# Reviewing a minibinder against Vibrio glyoxalase

This site on Vibrio glyoxalase poses a problem of mixed chemistry. Nonpolar side chains on its helices lie among charged ones, beside loops with exposed backbone groups, so a binder must cover greasy surface without stranding polar atoms away from water.

Target sequence: MSGQFHHISLTVSDLIVSQKFYALFGYQLERNFQDEQVTIHMLENQGSRIELFHFNGEAFTPTPEPLMTLRRMGITHFALRVSGLETFHRKLSEVTNITTIYNARLGSFRYFFCSDPDGNQIEVIEE

Starting binder, 65 residues: MVKPEFFHKVEGNYIFPYYRSRKGEVYKVQIIYSKNIESEEEVKKILKKYEKQLKFMAKLVEEDD

Computed backbone of the complex, before any changes:
């Protein structure tokens, strides 16, 4: 028996803004769903997926702080593999907050972190 | 066509910048967290720090609009 990673799901404040952000990495709308409570966009790029949830109504509010900065149990970040790490680093420096490029202690790859429109931390990695 | 512009709302420790496009569509372009927001002067300083990022996202939504 085996399983395979399919997608990560993000609750977002603006579907169009988030979709435009992930399009910088090549993600494109694969399918969507909408009812009275939620709009869901499934984004796909080369077999990997990011699912965006937007909940209708004003009762939904963002959390006060991202989990990564709180040092609490939970998902702290996810990673996107790219080709041309320096090119992405330069481009994303115009888009959002980014770190410098680091050499990984685990393995022989390089990476940096950036933030998405909702403050989710993304590790951008080149192997 | 309308004049594009940025505006914002503040709720607690969050600033919600909005962008109204030339077609009049309104986008929530970034959630900004900041501790102890107590005045409009502080909000304007924070928005200035994010100005480059907000303008870039506004350009992206305009290009496909």
């Amino acid at each position: 028996m085996s399983g395979q990673f399919h997608h990560i799901s993000l609750t977002v404040s603006d579907l169009i803004v988030s979709q435009k952000f992930y399009a910088l990495f090549g993600y494109q709308l694969e399918r969507n769903f909408q009812d009275e409570q939620v709009t869901i966009h499934m984004l796909e790029n080369q077999g990997s997926r990011i699912e965006l949830f937007h909940f209708n109504g004003e009762a939904f509010t963002p959390t006060p702080e991202p989990l990564m900065t709180l040092r609490r149990m939970g998902i702290t970040h996810f990673a996107l593999r790219v080709s041309g790490l320096e090119t992405f680093h330069r481009k994303l420096s115009e888009v959002t907050n980014i770190t410098t490029i680091y050499n990984a202690r685990l393995g022989s790859f390089r990476y940096f972190f950036c933030s998405d429109p909702d403050g989710n931390q993304i590790e951008v990695i080149e192997e | 066509m309308v004049k594009p512009e940025f505006f914002h709302k503040v709720e607690g420790n969050y600033i919600f910048p909005y962008y109204r496009s030339r077609k009049g569509e309104v986008y929530k372009v970034q959630i900004i967290y900041s501790k102890n927001i107590e005045s409009e002067e502080e909000v304007k300083k924070i928005l200035k720090k994010y100005e480059k990022q907000l303008k870039f996202m506004a350009k992206l939504v305009e290009e496909d609009d």

The starting binder met the site with a helix, two strands and adjoining loops. Every structure and change in binding described here was predicted; none was measured. Each round altered the best binder so far, called the current lead, and residues belong to the binder unless labelled as the target's.

## Round 1: V29→L and K52→Y

Loop residue V29 grazed target V17 and P117, while K52, in the helix, rested against target E94. With leucine and tyrosine in their places, the design was predicted to bind much more weakly. No reliable pose emerged, leaving the cause unclear, and the starting design remained the current lead.

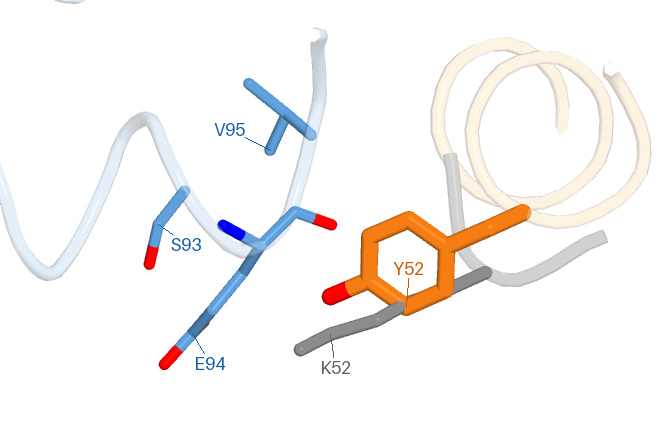
K52→Y beside target S93, E94 and V95, with the old side chain gray, the new one orange and target residues blue. The close-ups each come from a single predicted structure, whose polar contacts are dashed; the discussion ignores those that don't recur across predictions.

## Round 2: Q30→M and M57→F

Q30, in the loop, lay against target P117 and hydrogen-bonded to its backbone, and helix residue M57 touched target V17. The variant was predicted to bind more weakly and was dropped. Its placement was uncertain. Methionine cannot donate glutamine's hydrogen bond, but the stiffer phenylalanine could equally have been responsible.

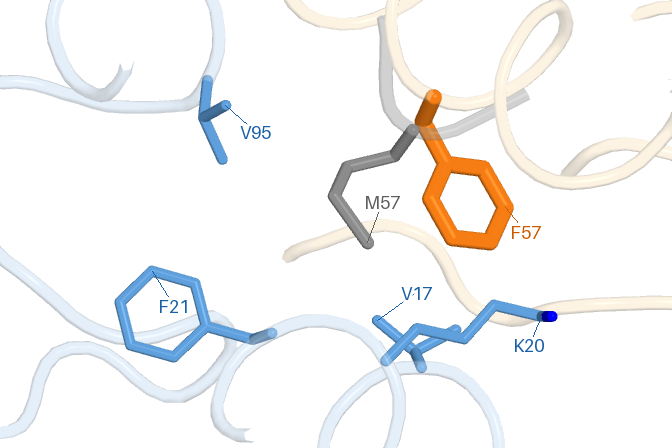
M57→F with target V17, K20, F21 and V95.

## Round 3: Q30→Y and V61→L

Tyrosine replaced the glutamine bonded to target P117, and leucine replaced V61, which met target K20 near the end of the binder's helix. This pair was predicted to bind more tightly and became the current lead.

Y30 lay against target P117 and hydrogen-bonded to the backbone of target V95, while L61 reached target I16 and V17. Leucine's longer reach and greater preference for helices may have helped, though this round alone could not separate the substitutions.

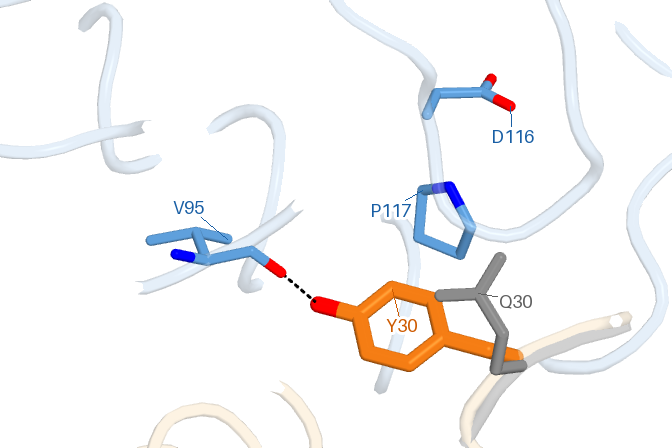
Q30→Y with target V95, D116 and P117.

## Round 4: Y30→Q

Y30, which linked target V95 and P117, reverted to glutamine. The result was predicted to bind more tightly and was carried forward.

Q30 only brushed target P117, and Q53, L60 and L61 lost their respective contacts with target N97, K20 and I16, so the contacts did not explain the gain. The current lead now differed from the start only by V61→L, which identified leucine as the useful part of round 3.

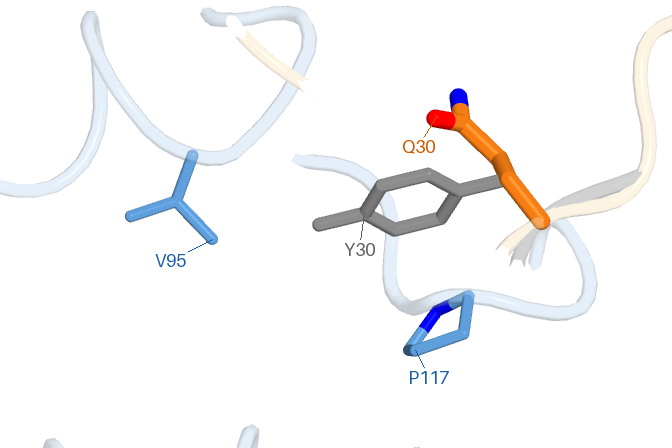
Y30→Q with target V95 and P117.

## Round 5: K28→S

Strand residue K28 lay along target S13 and D14, its backbone hydrogen-bonded to the latter. Shortening it to serine gave a design predicted to bind much more weakly, and lysine stayed. The complex could not be modelled with confidence. Serine has the same backbone groups, so the loss probably reflected lysine's length or its positive charge near the aspartate.

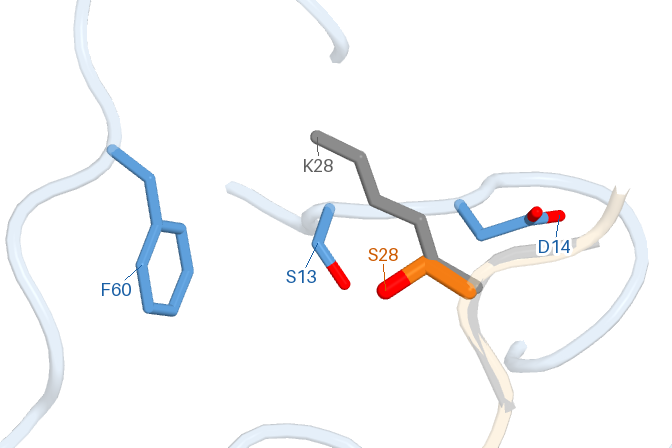
K28→S with target S13, D14 and F60.

## Round 6: I31→Y and Y50→H

Loop residue I31 touched target F60 and D118 and shared a backbone hydrogen bond with target P117. Y50, in the helix, hydrogen-bonded to target N97. The double variant was predicted to bind far more weakly and was set aside.

Y31 added target P62 to its neighbours and bonded to the backbone of target D118 instead of P117, while H50 scarcely reached target N97. Either the altered loop bonding or the lost bond from the helix could have been costly.

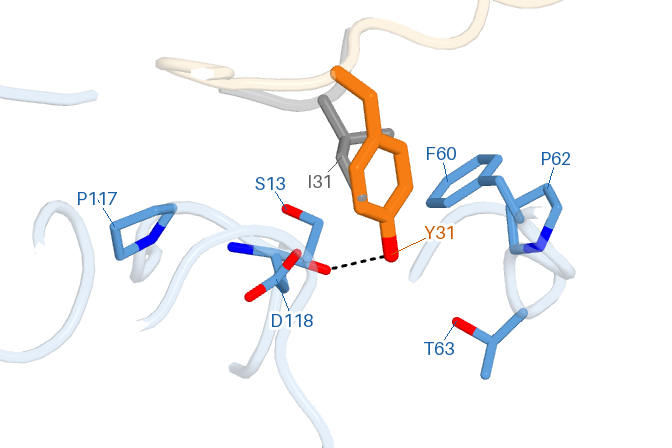
I31→Y with target F60, P62, P117 and D118.

## Round 7: Q30→W and Q53→R

Q30 made only glancing contact with target P117, and helix residue Q53 sat against target V95 and T96. With both enlarged, the binder was predicted to bind more weakly, so neither substitution was kept.

W30 spread over target V95, T96, D116 and P117, and R53 hydrogen-bonded to target N97. However, M57 left target F21 and F56 left target E94. The added bulk may have disturbed the seating of the helix.

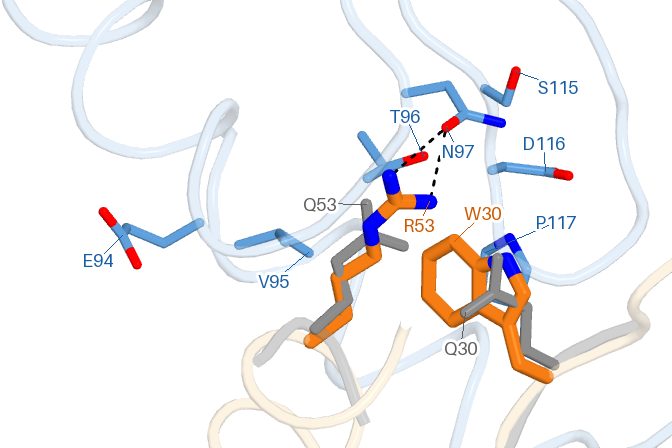
Q53→R and Q30→W with target V95, T96, N97, D116 and P117.

## Round 8: L61→W

Tryptophan replaced L61, which rested on target V17. The design was predicted to bind much more weakly, and leucine was retained. There was no dependable pose to inspect, but a space that suited leucine may have been unable to take a broad, rigid indole ring.

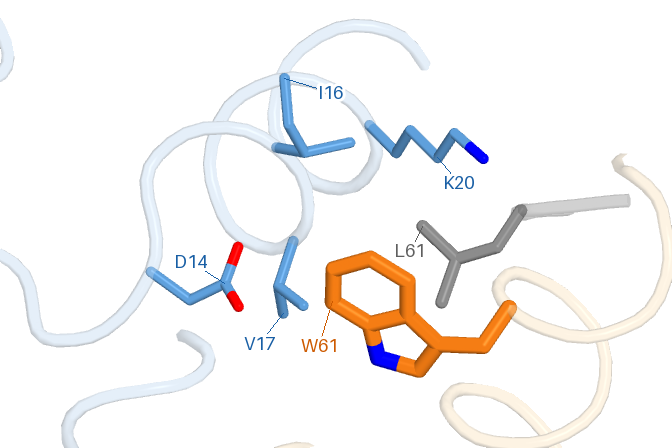
L61→W with target D14, I16, V17 and K20.

## Round 9: Y27→M

From its strand, Y27 covered target D14, I16 and V17. The methionine variant was predicted to bind far more weakly and was discarded. It could not be placed reliably. A flexible chain plausibly made a poor replacement for a flat ring that could both cover this patch and support the strand.

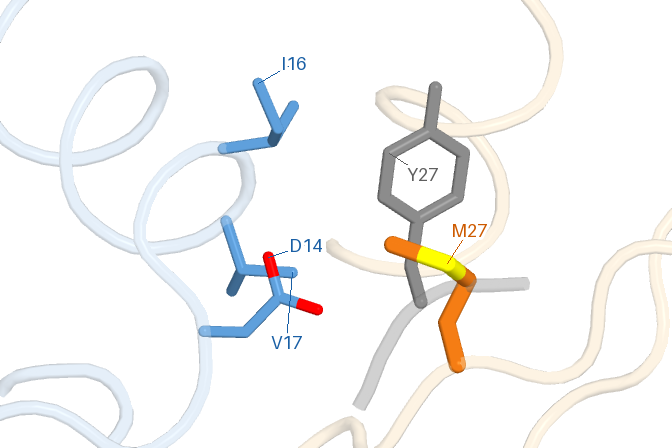
Y27→M with target D14, I16 and V17.

## Round 10: V29→L and F56→G

V29 lightly touched target V17 and P117, while F56 leaned from the helix onto target E94 and V95. Together, the substitutions gave a new current lead, predicted to bind more tightly.

Both new residues made only faint contact, and I31 lost its backbone bond to target P117, but L60 gained target K20 and L24. Removing the ring may have let the helix settle differently, despite glycine's usual cost in helices. Neither substitution was tested alone, although leucine at 29, also present in round 1, was evidently tolerable here.

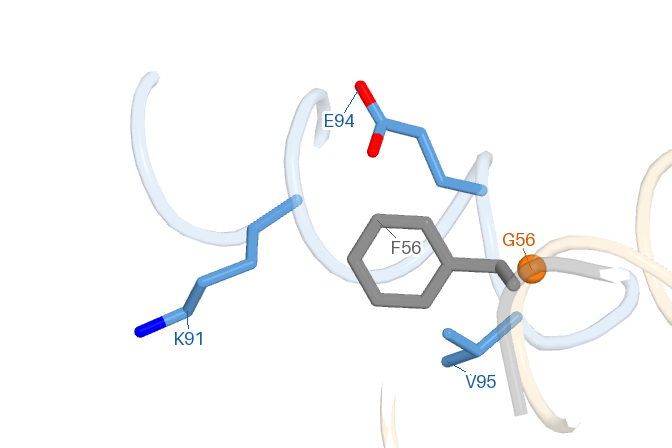
F56→G with target K91, E94 and V95.

## Round 11: M57→F and L61→Y

M57 and L61, a helical turn apart, both touched target V17 and K20, and L61 also reached target I16. Made aromatic at both positions, the binder was predicted to bind much more weakly, and the current lead stood. No trustworthy pose resulted. As in rounds 2 and 8, rings may have fitted this face poorly.

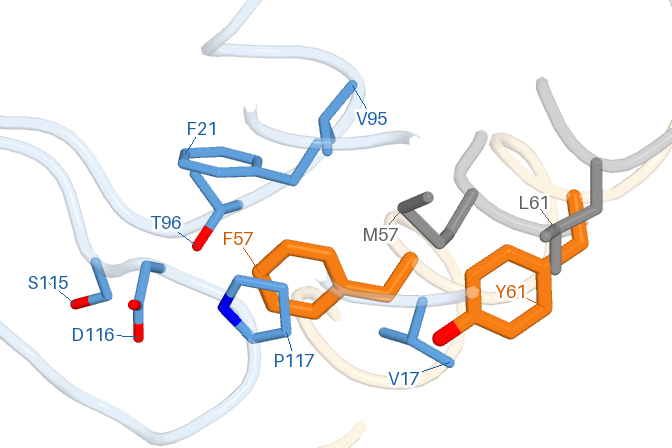
M57→F and L61→Y with target V17, F21, V95 and P117.

## Round 12: F16→L

Strand residue F16 just reached target F60. With leucine there, the design was predicted to bind about as tightly as before, and the substitution was not adopted. L16 made fuller contact with target F60, and Y14 gained contacts with target F60 and the backbone of target T63. These apparently added little overall.

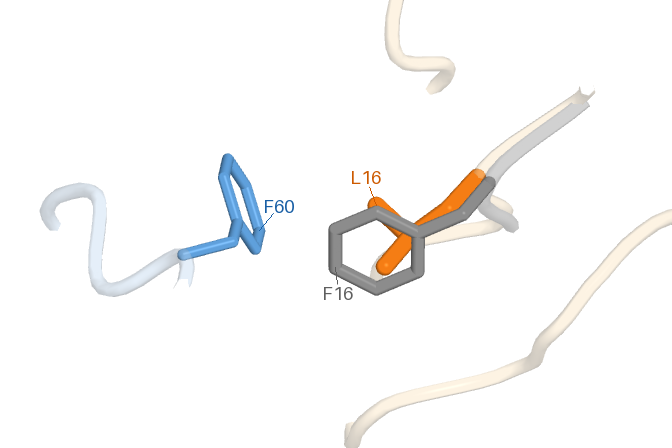
F16→L with target F60.

## Round 13: Q30→W and M57→Y

Q30 skimmed target V95, N97 and P117, while M57 lay on target V17 and K20. This combination was predicted to bind far more weakly and went no further.

W30 and Y57 hydrogen-bonded to the target backbone at V95 and V17, respectively. Meanwhile, Y27 came off target I16 and V17, and K28 lost its backbone bond to target D14. The rings seem to have been accommodated at the expense of the strand residues that mattered in rounds 5 and 9.

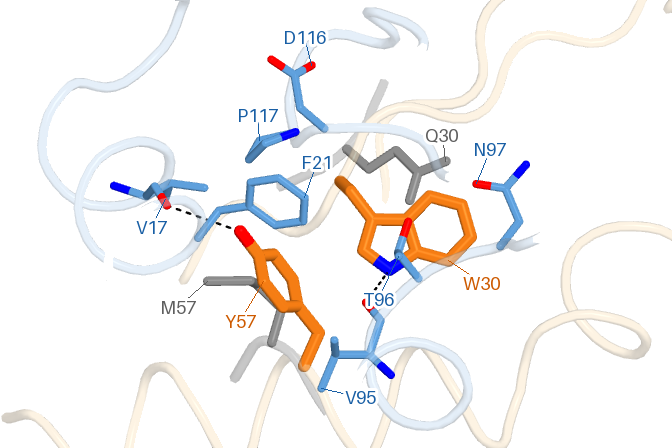
M57→Y and Q30→W with target V17, F21, V95, N97 and P117.

## Round 14: Q53→H

Histidine replaced Q53, which sat against target V95 and T96. The variant was predicted to bind more tightly and took over as the current lead.

H53 hydrogen-bonded to target T96 and to the backbone of target P117, also resting against that proline. K28 and L29 gained backbone bonds to target S13, though M57 left target V17. The compact imidazole, able to donate and accept hydrogen bonds, probably suited the gap between the two target loops.

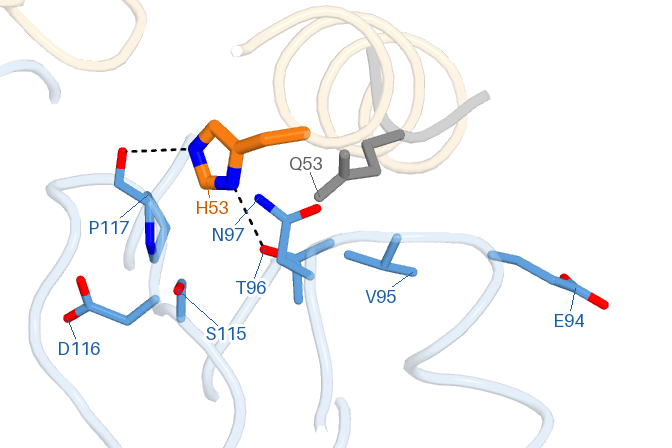
Q53→H with target V95, T96, N97 and P117.

## Round 15: H53→R and K59→E

H53 bridged target T96 and P117, and helix residue K59 formed a salt bridge with target E94. Replacing both produced a design predicted to bind much more weakly, and both were left as they had been.

The binder shifted. R53 bonded to target N97, E59 found no stable partner, and the backbone bonds to target S13 disappeared. Losing the histidine bridge and placing a negative charge near target E94 were both plausible causes.

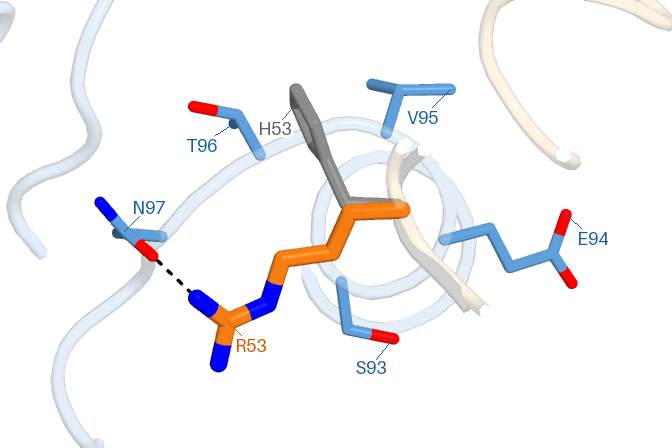
H53→R with target S93, E94, V95, T96 and N97, the old binder overlaid on the new pose.

## Round 16: G56→P

G56 had only marginal contact with target E94 and V95. With proline there, the binder was predicted to bind far more weakly, so glycine remained.

P56 met target V95, but hydrogen bonds from K28 to target S13 and from K52 to target S93 were lost. Proline lacks the amide hydrogen needed within a helix and may have distorted this one.

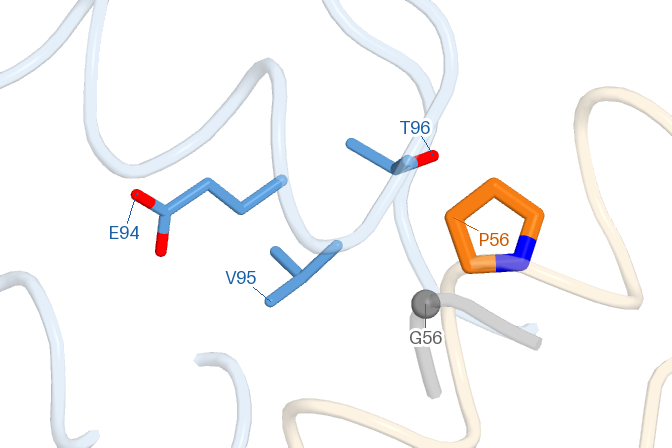
G56→P with target E94, V95 and T96.

## The final design: V29→L, Q53→H, F56→G and V61→L

The best design came from round 14. Its interface was modelled with confidence, and it was predicted to bind much more tightly than the start.

Final sequence: MVKPEFFHKVEGNYIFPYYRSRKGEVYKLQIIYSKNIESEEEVKKILKKYEKHLKGMAKLLEEDD

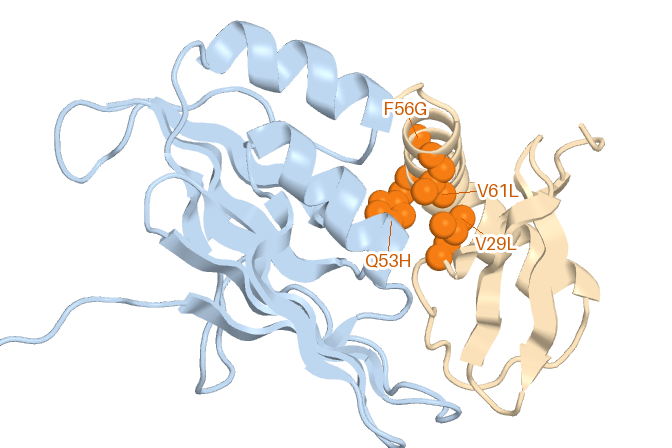
The final complex, with the target pale blue, the binder pale orange and side chains that differ from the start as orange spheres.

## What this target wants from a binder

The predictions favored a strand anchored by an aromatic Y27 over target I16 and V17 and a long, basic K28, with backbone hydrogen bonds to target S13 and D14. In the adjoining loop, they preferred glutamine to tyrosine at 30 and retained I31 against target F60 and P62.

On the helix, they favored histidine at 53, bridging target T96 and P117, and leucine at 61 beside target V17 and K20. The flexible, nonpolar M57 and L60 covered the patch around target F21, and K59 paired with target E94, though none of these three was varied alone. Glycine at 56 and leucine at 29 were supported only as a pair.

The predictions disfavored proline at 56 and every variant with an aromatic ring at 57 or 61. Designs with tryptophan at 30, tyrosine at 31, arginine at 53 or glutamate at 59 also fell behind, but that evidence, like the evidence at 57, came from paired substitutions. Extra contacts from a bulky side chain were a poor guide to predicted binding, especially when the strand lost its hold on the target.